# A nanobody against a redoxin domain-containing protein

The target is a redoxin domain-containing protein from Pirellulaceae. Every structure and effect on binding described here is computed, not measured.

Target sequence: MSRPLCTALQLIVLLCHAPNVGAIDPVGTLDSTNLSPISVIDADGDVINVQTINVPTLLARKPITIIFVKHDCPVANSYMPTLNRLFERVDRSQMNFAFVYPSQSISVADVESHCRQYQIKVPVYIDTDLQLARTLDATVTPEAVVLDSTGAVRYRGRIDDRIVGYGKRRPSATRDDLAEAITDVLSNHPVRVPETKAIGCIIPR

Starting nanobody, numbered sequentially: QVQLQESGGGLVQPGGSLRLSCAASGTTVSRNAMGWYRQAPGKERELVASIYSSGSTHYAESVEGRFTISRDNVKNTLYLQMNSLKPEDTAMYYCRDILSGSWGQGTQVTVSS

The predicted pose of the binder on its target:
């Protein structure tokens, strides 16, 4: 490959030449390596076993918003109405959504029961070896990660600012951080606030 | 379903002003991220201005200070006030509900002497 000369020229030309779509400002990049098998629940609640999920499969040539959740996390569960409303507002031909359960011990039955209880209608996956959570540097539930179609992380953090700290919450959010990040990605310009601190239940490491 | 109808385009001299309107149904402009885009002949469609549900706004560098995006919640209508118009502002202007991906049919703005 032409790495020797292009690398040096790209460093200098990068200051004078920024030919990208919306000046993407990634927080990190998802590795192209295959992820551990996780289960998928379709819109009818039927479990579809998936052996491997990888970056091309997750992206399907579209941006994706991944939300880490746990069935027994009160913080994540309190956000389900907000997340369901967001899912309904976003045209899924432009962006995919997925809930990911980062748990070594959660069963398909637990996920199925949780989806019924909270009327979850997005695709769901179980991250049994926590590989996806580690790759995306997700540390709590709920935590959202927005990837563009190239696999670059455009946003990582909280759903909104309703939860201020441990035991503290506002009556209503004053910042819709995830929705604004999605808006920025779908508008092809840099995410204004590409990273926020999510507060929730710790994902074991 | 979201329906968007633009109006207010036309022919104007350089330095003039126009106000574009976008009547919306099937969406609430005060609760959704809305935007104005434009497409000049032979060019790609580009974002001109957007307004988030919070009311915060974003402008393309080429129009900042000259254009103002706003909304009327009672009429459920999005506006673009365009001042100090230049020939390079000549384009078809489109209203968009950004999250739903819905577009209006567009309204032509032509700036020429």
């Amino acid at each position: 490959m032409s790495r020797p000369l292009c690398t040096a020229l790209q460093l200098i030309v990068l200051l004078c030449h920024a030919p990208n779509v919306g000046a993407i400002d990634p927080v990190g990049t998802l590795d192209s390596t295959n992820l551990s098998p996780i289960s998928v629940i379709d819109a009818d609640g039927d479990v579809i076993n998936v052996q491997t999920i990888n970056v091309p499969t997750l992206l399907a040539r579209k941006p994706i918003t991944i939300i880490f959740v746990k069935h027994d996390c009160p913080v994540a569960n309190s956000y389900m109405p907000t997340l369901n409303r967001l899912f309904e507002r976003v045209d899924r031909s432009q962006m995919n959504f997925a809930f990911v359960y980062p748990s070594q011990s959660i069963s398909v039955a637990d996920v199925e029961s949780h989806c019924r209880q909270y009327q979850i209608k997005v695709p769901v996956y179980i991250d049994t070896d926590l590989q996806l959570a580690r790759t995306l540097d997700a540390t709590v539930t709920p935590e959202a990660v927005v990837l563009d179609s190239t696999g670059a992380v455009r946003y990582r953090g909280r759903i909104d600012d309703r939860i201020v700290g441990y035991g503290k919450r506002r009556p209503s959010a004053t910042r819709d951080d995830l929705a604004e990040a999605i808006t920025d990605v779908l508008s092809n310009h840099p995410v204004r606030v590409p990273e926020t601190k999510a507060i929730g239940c710790i994902i074991p490491r | 379903q979201v329906q968007l109808q633009e109006s207010g385009g036309g022919l104007v001299q350089p330095g003039g002003s126009l106000r574009l309107s976008c009547a919306a149904s099937g969406t609430t402009v005060s609760r959704n991220a809305m935007g104005w885009y434009r497409q000049a002949p032979g060019k790609e469609r580009e974002l001109v201005a957007s307004i988030y549900s919070s009311g915060s706004t974003h402008y393309a560098e080429s129009v900042e200070g000259r254009f103002t995006i706003s909304r009327d919640n009672v009429k459920n209508t999005l506006y673009l006030q365009m001042n100090s118009l230049k020939p390079e502002d000549t384009a078809m202007y489109y209203c968009r509900d950004i999250l739903s991906g819905s577009w209006g049919q567009g309204t032509q703005v032509t700036v020429s002497s």

In CDR1, binder Asn32 hydrogen-bonds to target Arg89. CDR2 lies against the target helix bearing Glu180, Thr183 and Asp184, while CDR3 spans that helix and the stretch from Arg89 to Gln94. Each step mutates the working design, the best binder so far.

## The edges of CDR2 and CDR3

Step 1. Binder Ser54, in CDR2, grazes target Glu180. Is p.Ser54Glu predicted to reduce binding?

Result: Yes, it reduces it. Glu54 lies against Glu180, and their negative charges probably repel. Binder Ser56 gains a hydrogen bond to target Arg192, but binder Leu99 leaves target Thr183.

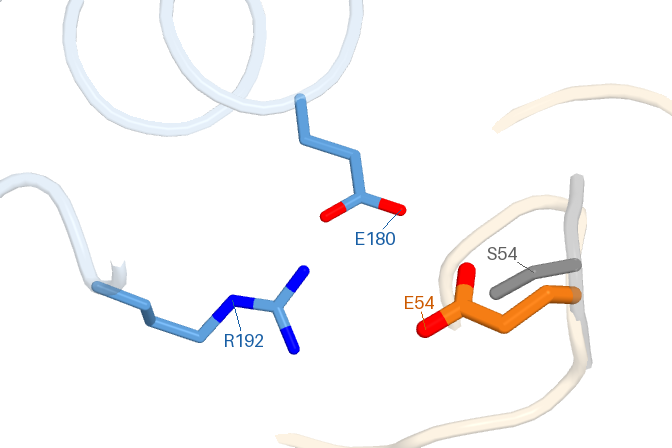
Binder p.Ser54Glu with target Glu180 and Arg192, showing the old side chain in gray, the new in orange and the target in blue. These views use one predicted model apiece and draw its polar contacts as dashes; some don't hold up in repeat predictions, and the text doesn't count them.

Step 2. Binder Gly101, in CDR3, brushes target Asp91 and Gln94. Is p.Gly101Tyr a predicted upgrade?

Result: No, it's a downgrade. The ring rests on both residues but may crowd the site, since binder Arg96 loses its hydrogen bond to Gln94.

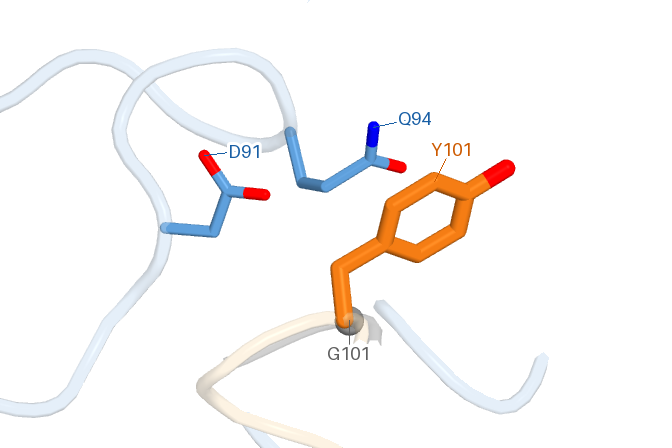
Binder p.Gly101Tyr with target Asp91 and Gln94.

## Around the Thr183 helix

Step 3. Binder Leu99, in CDR3, packs against target Arg89, Val90, Ile182 and Thr183 and shares a backbone hydrogen bond with Asp91. Does p.Leu99Val make the modelled association less stable?

Result: Yes, much less stable. Valine keeps the other contacts but misses Ile182 and Thr183, so it is probably too short for this spot.

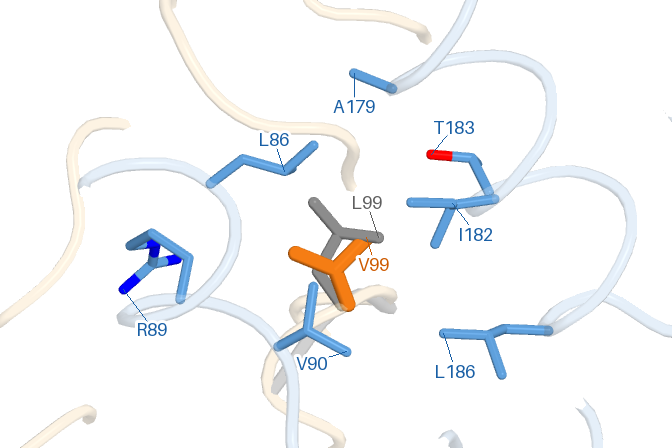
Binder p.Leu99Val with target residues including Arg89, Val90, Ile182 and Thr183.

Step 4. Binder Tyr52, in CDR2, lies against target Glu180, Thr183, Asp184 and Arg192, hydrogen-bonding to Asp184. Is p.Tyr52Thr predicted to be deleterious to binding?

Result: Yes, severely. No reliable pose emerges. Threonine has a hydroxyl but presumably cannot reproduce tyrosine's shape and reach.

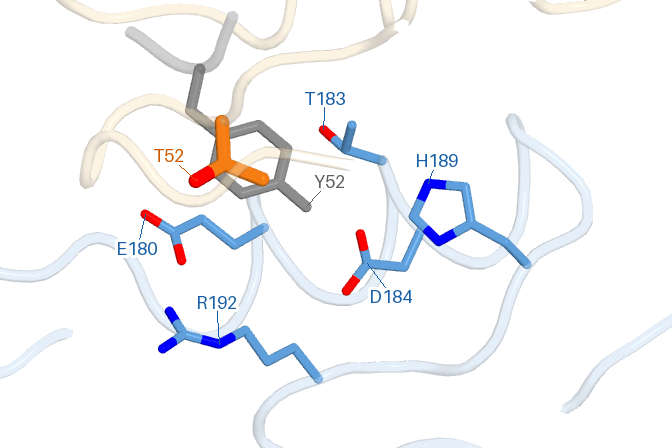
Binder p.Tyr52Thr with target Glu180, Thr183, Asp184, His189 and Arg192.

Step 5. Binder Ile98, in CDR3, rests on target Thr183. Is the p.Ile98Gln variant expected to hold on as well as before?

Result: No, far less well, and its placement is uncertain. A polar amide may be costly to bury here.

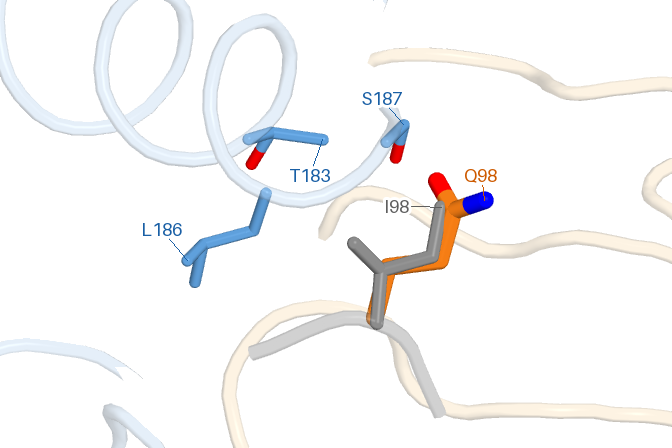
Binder p.Ile98Gln with target Thr183, Leu186 and Ser187.

Step 6. Binder Tyr52 still covers the helix and bonds to target Asp184. Good or bad for predicted binding: p.Tyr52Pro?

Result: Very bad, with no trustworthy pose. Proline lacks both the aromatic ring and the hydroxyl, and may also strain the loop.

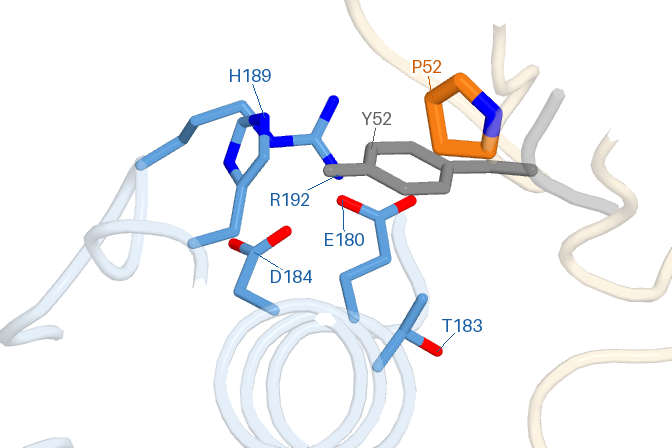
Binder p.Tyr52Pro with target Glu180, Thr183, Asp184, His189 and Arg192.

Step 7. Does p.Tyr52Trp, which puts a larger aromatic ring on that same patch, reduce predicted binding?

Result: Yes, sharply, and the pose is again unresolved. Together, these replacements suggest that the site needs tyrosine's particular size and hydroxyl position. The working design remains the starting one.

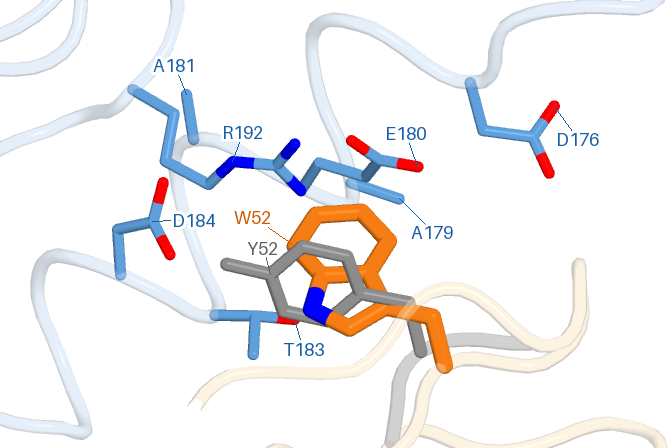
Binder p.Tyr52Trp, laid onto the earlier design's pose, with target residues including Glu180, Thr183, Asp184 and Arg192.

## CDR1 and target Arg89

Step 8. Binder Asn32 hydrogen-bonds to target Arg89. Is p.Asn32Asp a predicted upgrade?

Result: Yes, it's an upgrade, and it enters the working design. Aspartate is similar in shape but negative, and forms a salt bridge with Arg89. This apparently outweighs binder Leu99 leaving target Thr183 and binder Arg31 now sitting near the like-charged Arg89.

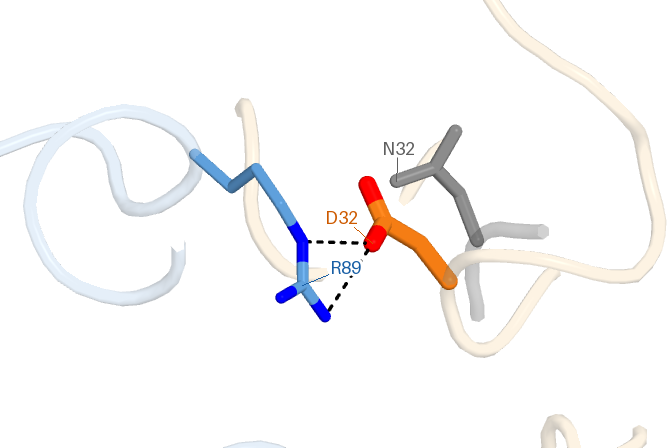
Binder p.Asn32Asp with target Arg89.

Step 9. Binder Arg31 presses against target Arg89, positive beside positive. Does p.Arg31Leu make the modelled association less stable?

Result: No, it becomes more stable, and the mutation is kept. Leu31 makes no lasting target contact, so the benefit probably comes from removing repulsion. Arg89 gains a salt bridge with binder Asp97 and a backbone hydrogen bond from binder Ser30, while binder Arg96 bonds to the backbone of target Leu186. Binder Leu99 now misses Ile182 as well as Thr183, so those losses alone may not explain step 3.

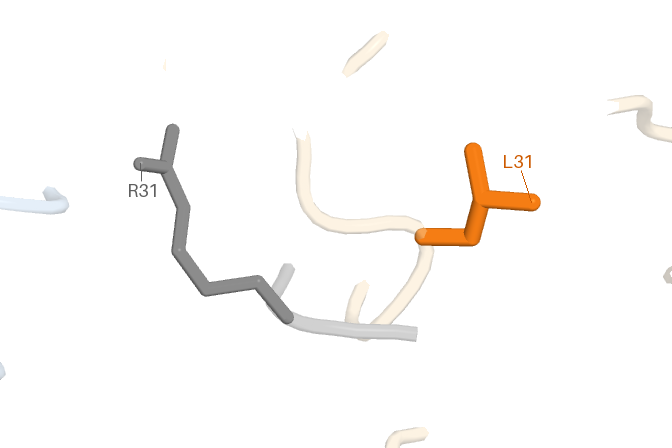
Binder p.Arg31Leu, with the old binder laid onto the new pose and no target residue close enough to draw.

Step 10. Binder Ala33 sits against target Thr183. Is p.Ala33Val predicted to be deleterious?

Result: Yes, strongly, leaving no dependable pose. There may be no room for a branched side chain against the helix.

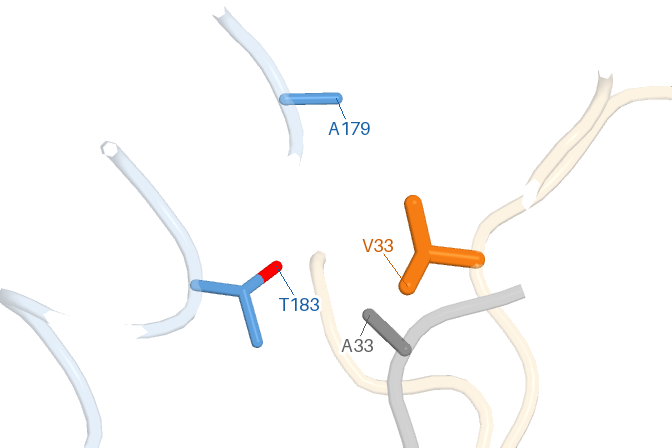
Binder p.Ala33Val with target Ala179 and Thr183.

## Across the three loops

Step 11. Binder Ser53, in CDR2, hydrogen-bonds to target Asp176. Is the p.Ser53Gly variant expected to hold on as well as before?

Result: Yes, about as well, though the working design keeps serine. The bond disappears and binder Leu99 regains target Thr183. Either the bond matters little or the changes offset each other.

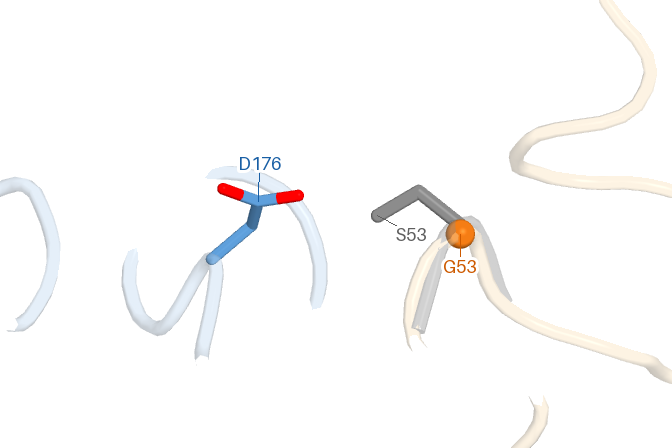
Binder p.Ser53Gly with target Asp176.

Step 12. Binder Ser100, in CDR3, only skims target Arg89, Asp91 and Gln94. Good or bad for predicted binding: p.Ser100Leu?

Result: Good, and it is carried forward. Leucine touches those residues just as lightly, so its own contacts do not explain the gain. Elsewhere, binder Ser56 acquires a hydrogen bond to target Arg192.

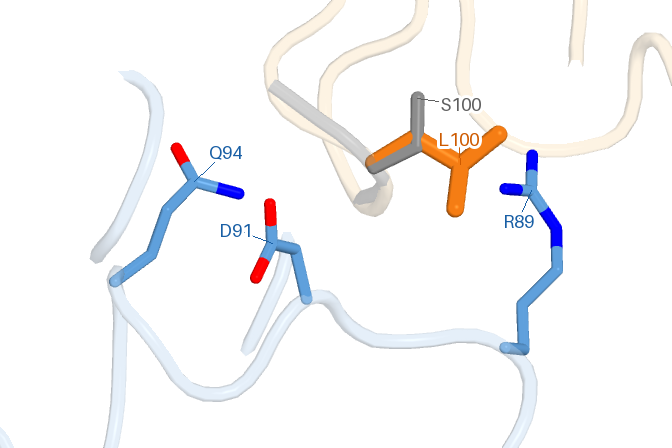
Binder p.Ser100Leu with target Arg89, Asp91 and Gln94.

Step 13. Binder Leu31 has no persistent contact with the target. Does the reversion p.Leu31Arg reduce predicted binding?

Result: Yes, greatly. Arg31 makes a backbone hydrogen bond to target Arg89, and binder Leu100 packs there too, but binder Asp97 loses its salt bridge. Binder Ser53 and Ser56 also lose their hydrogen bonds. As in step 9, positive charge here seems to disturb pairing with Arg89.

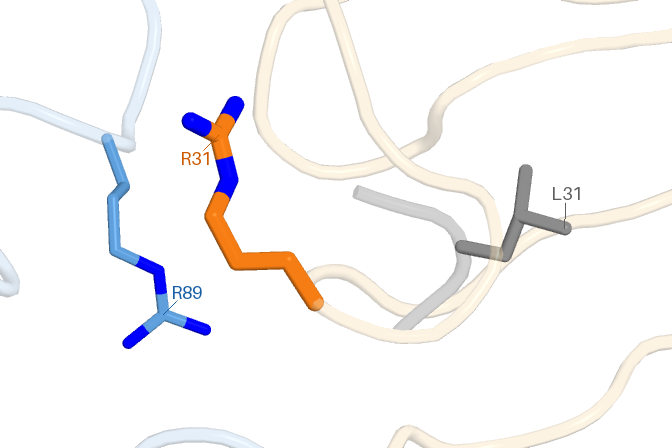
Binder p.Leu31Arg, with the old binder laid onto the new pose, beside target Arg89.

Step 14. Binder Ile98 now packs against target Thr183 and Leu186, and its backbone bonds to Gln94. Is p.Ile98Gly a predicted upgrade?

Result: No, it's a downgrade. Glycine hardly reaches Thr183 or Leu186, and binder Tyr52 shifts from target Asp184 and Arg192 toward Asp176. Like step 5, this suggests that isoleucine's nonpolar bulk helps seat the binder.

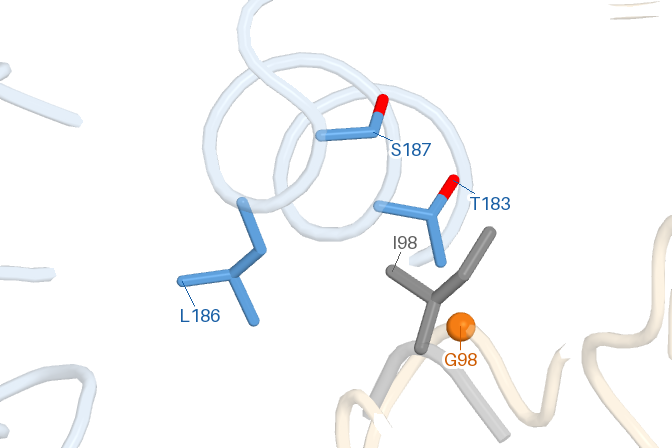
Binder p.Ile98Gly with target Thr183, Leu186 and Ser187.

Step 15. Binder Ser30, in CDR1, lightly touches target Arg89. Does p.Ser30Asn make the modelled association less stable?

Result: Yes, far less stable, with no credible pose. So slight a contact does not explain so large a loss.

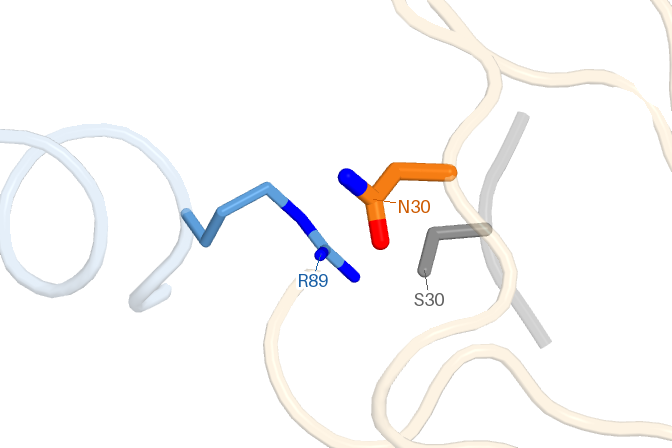
Binder p.Ser30Asn with target Arg89.

## What the target wants

The best design carries p.Arg31Leu, p.Asn32Asp and p.Ser100Leu, and is predicted, with a confident interface, to bind far better than the start.

Final sequence: QVQLQESGGGLVQPGGSLRLSCAASGTTVSLDAMGWYRQAPGKERELVASIYSSGSTHYAESVEGRFTISRDNVKNTLYLQMNSLKPEDTAMYYCRDILLGSWGQGTQVTVSS

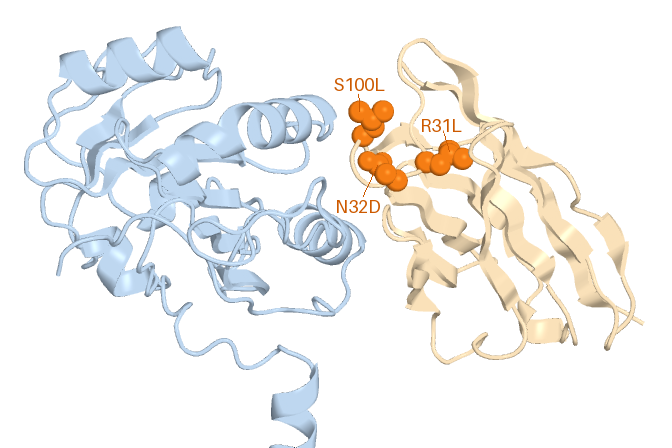
The final complex, with the target pale blue, the binder pale orange and side chains that differ from the start as orange spheres.

The predictions favor negative charge around target Arg89, supplied by binder Asp32 and Asp97, with an uncharged residue at 31. Against the Thr183 helix, they favor binder Tyr52, a small Ala33, and nonpolar Ile98 and Leu99, the last also pairing its backbone with target Asp91. Binder Leu100 and Ser30 are preferred for unclear reasons, while position 53 tolerates glycine.

They disfavor like charges at the interface, namely arginine at binder position 31 and glutamate at 54. They also disfavor extra bulk at 33 or 101, a shorter side chain at 99, glutamine or glycine at 98, and every tested replacement for Tyr52.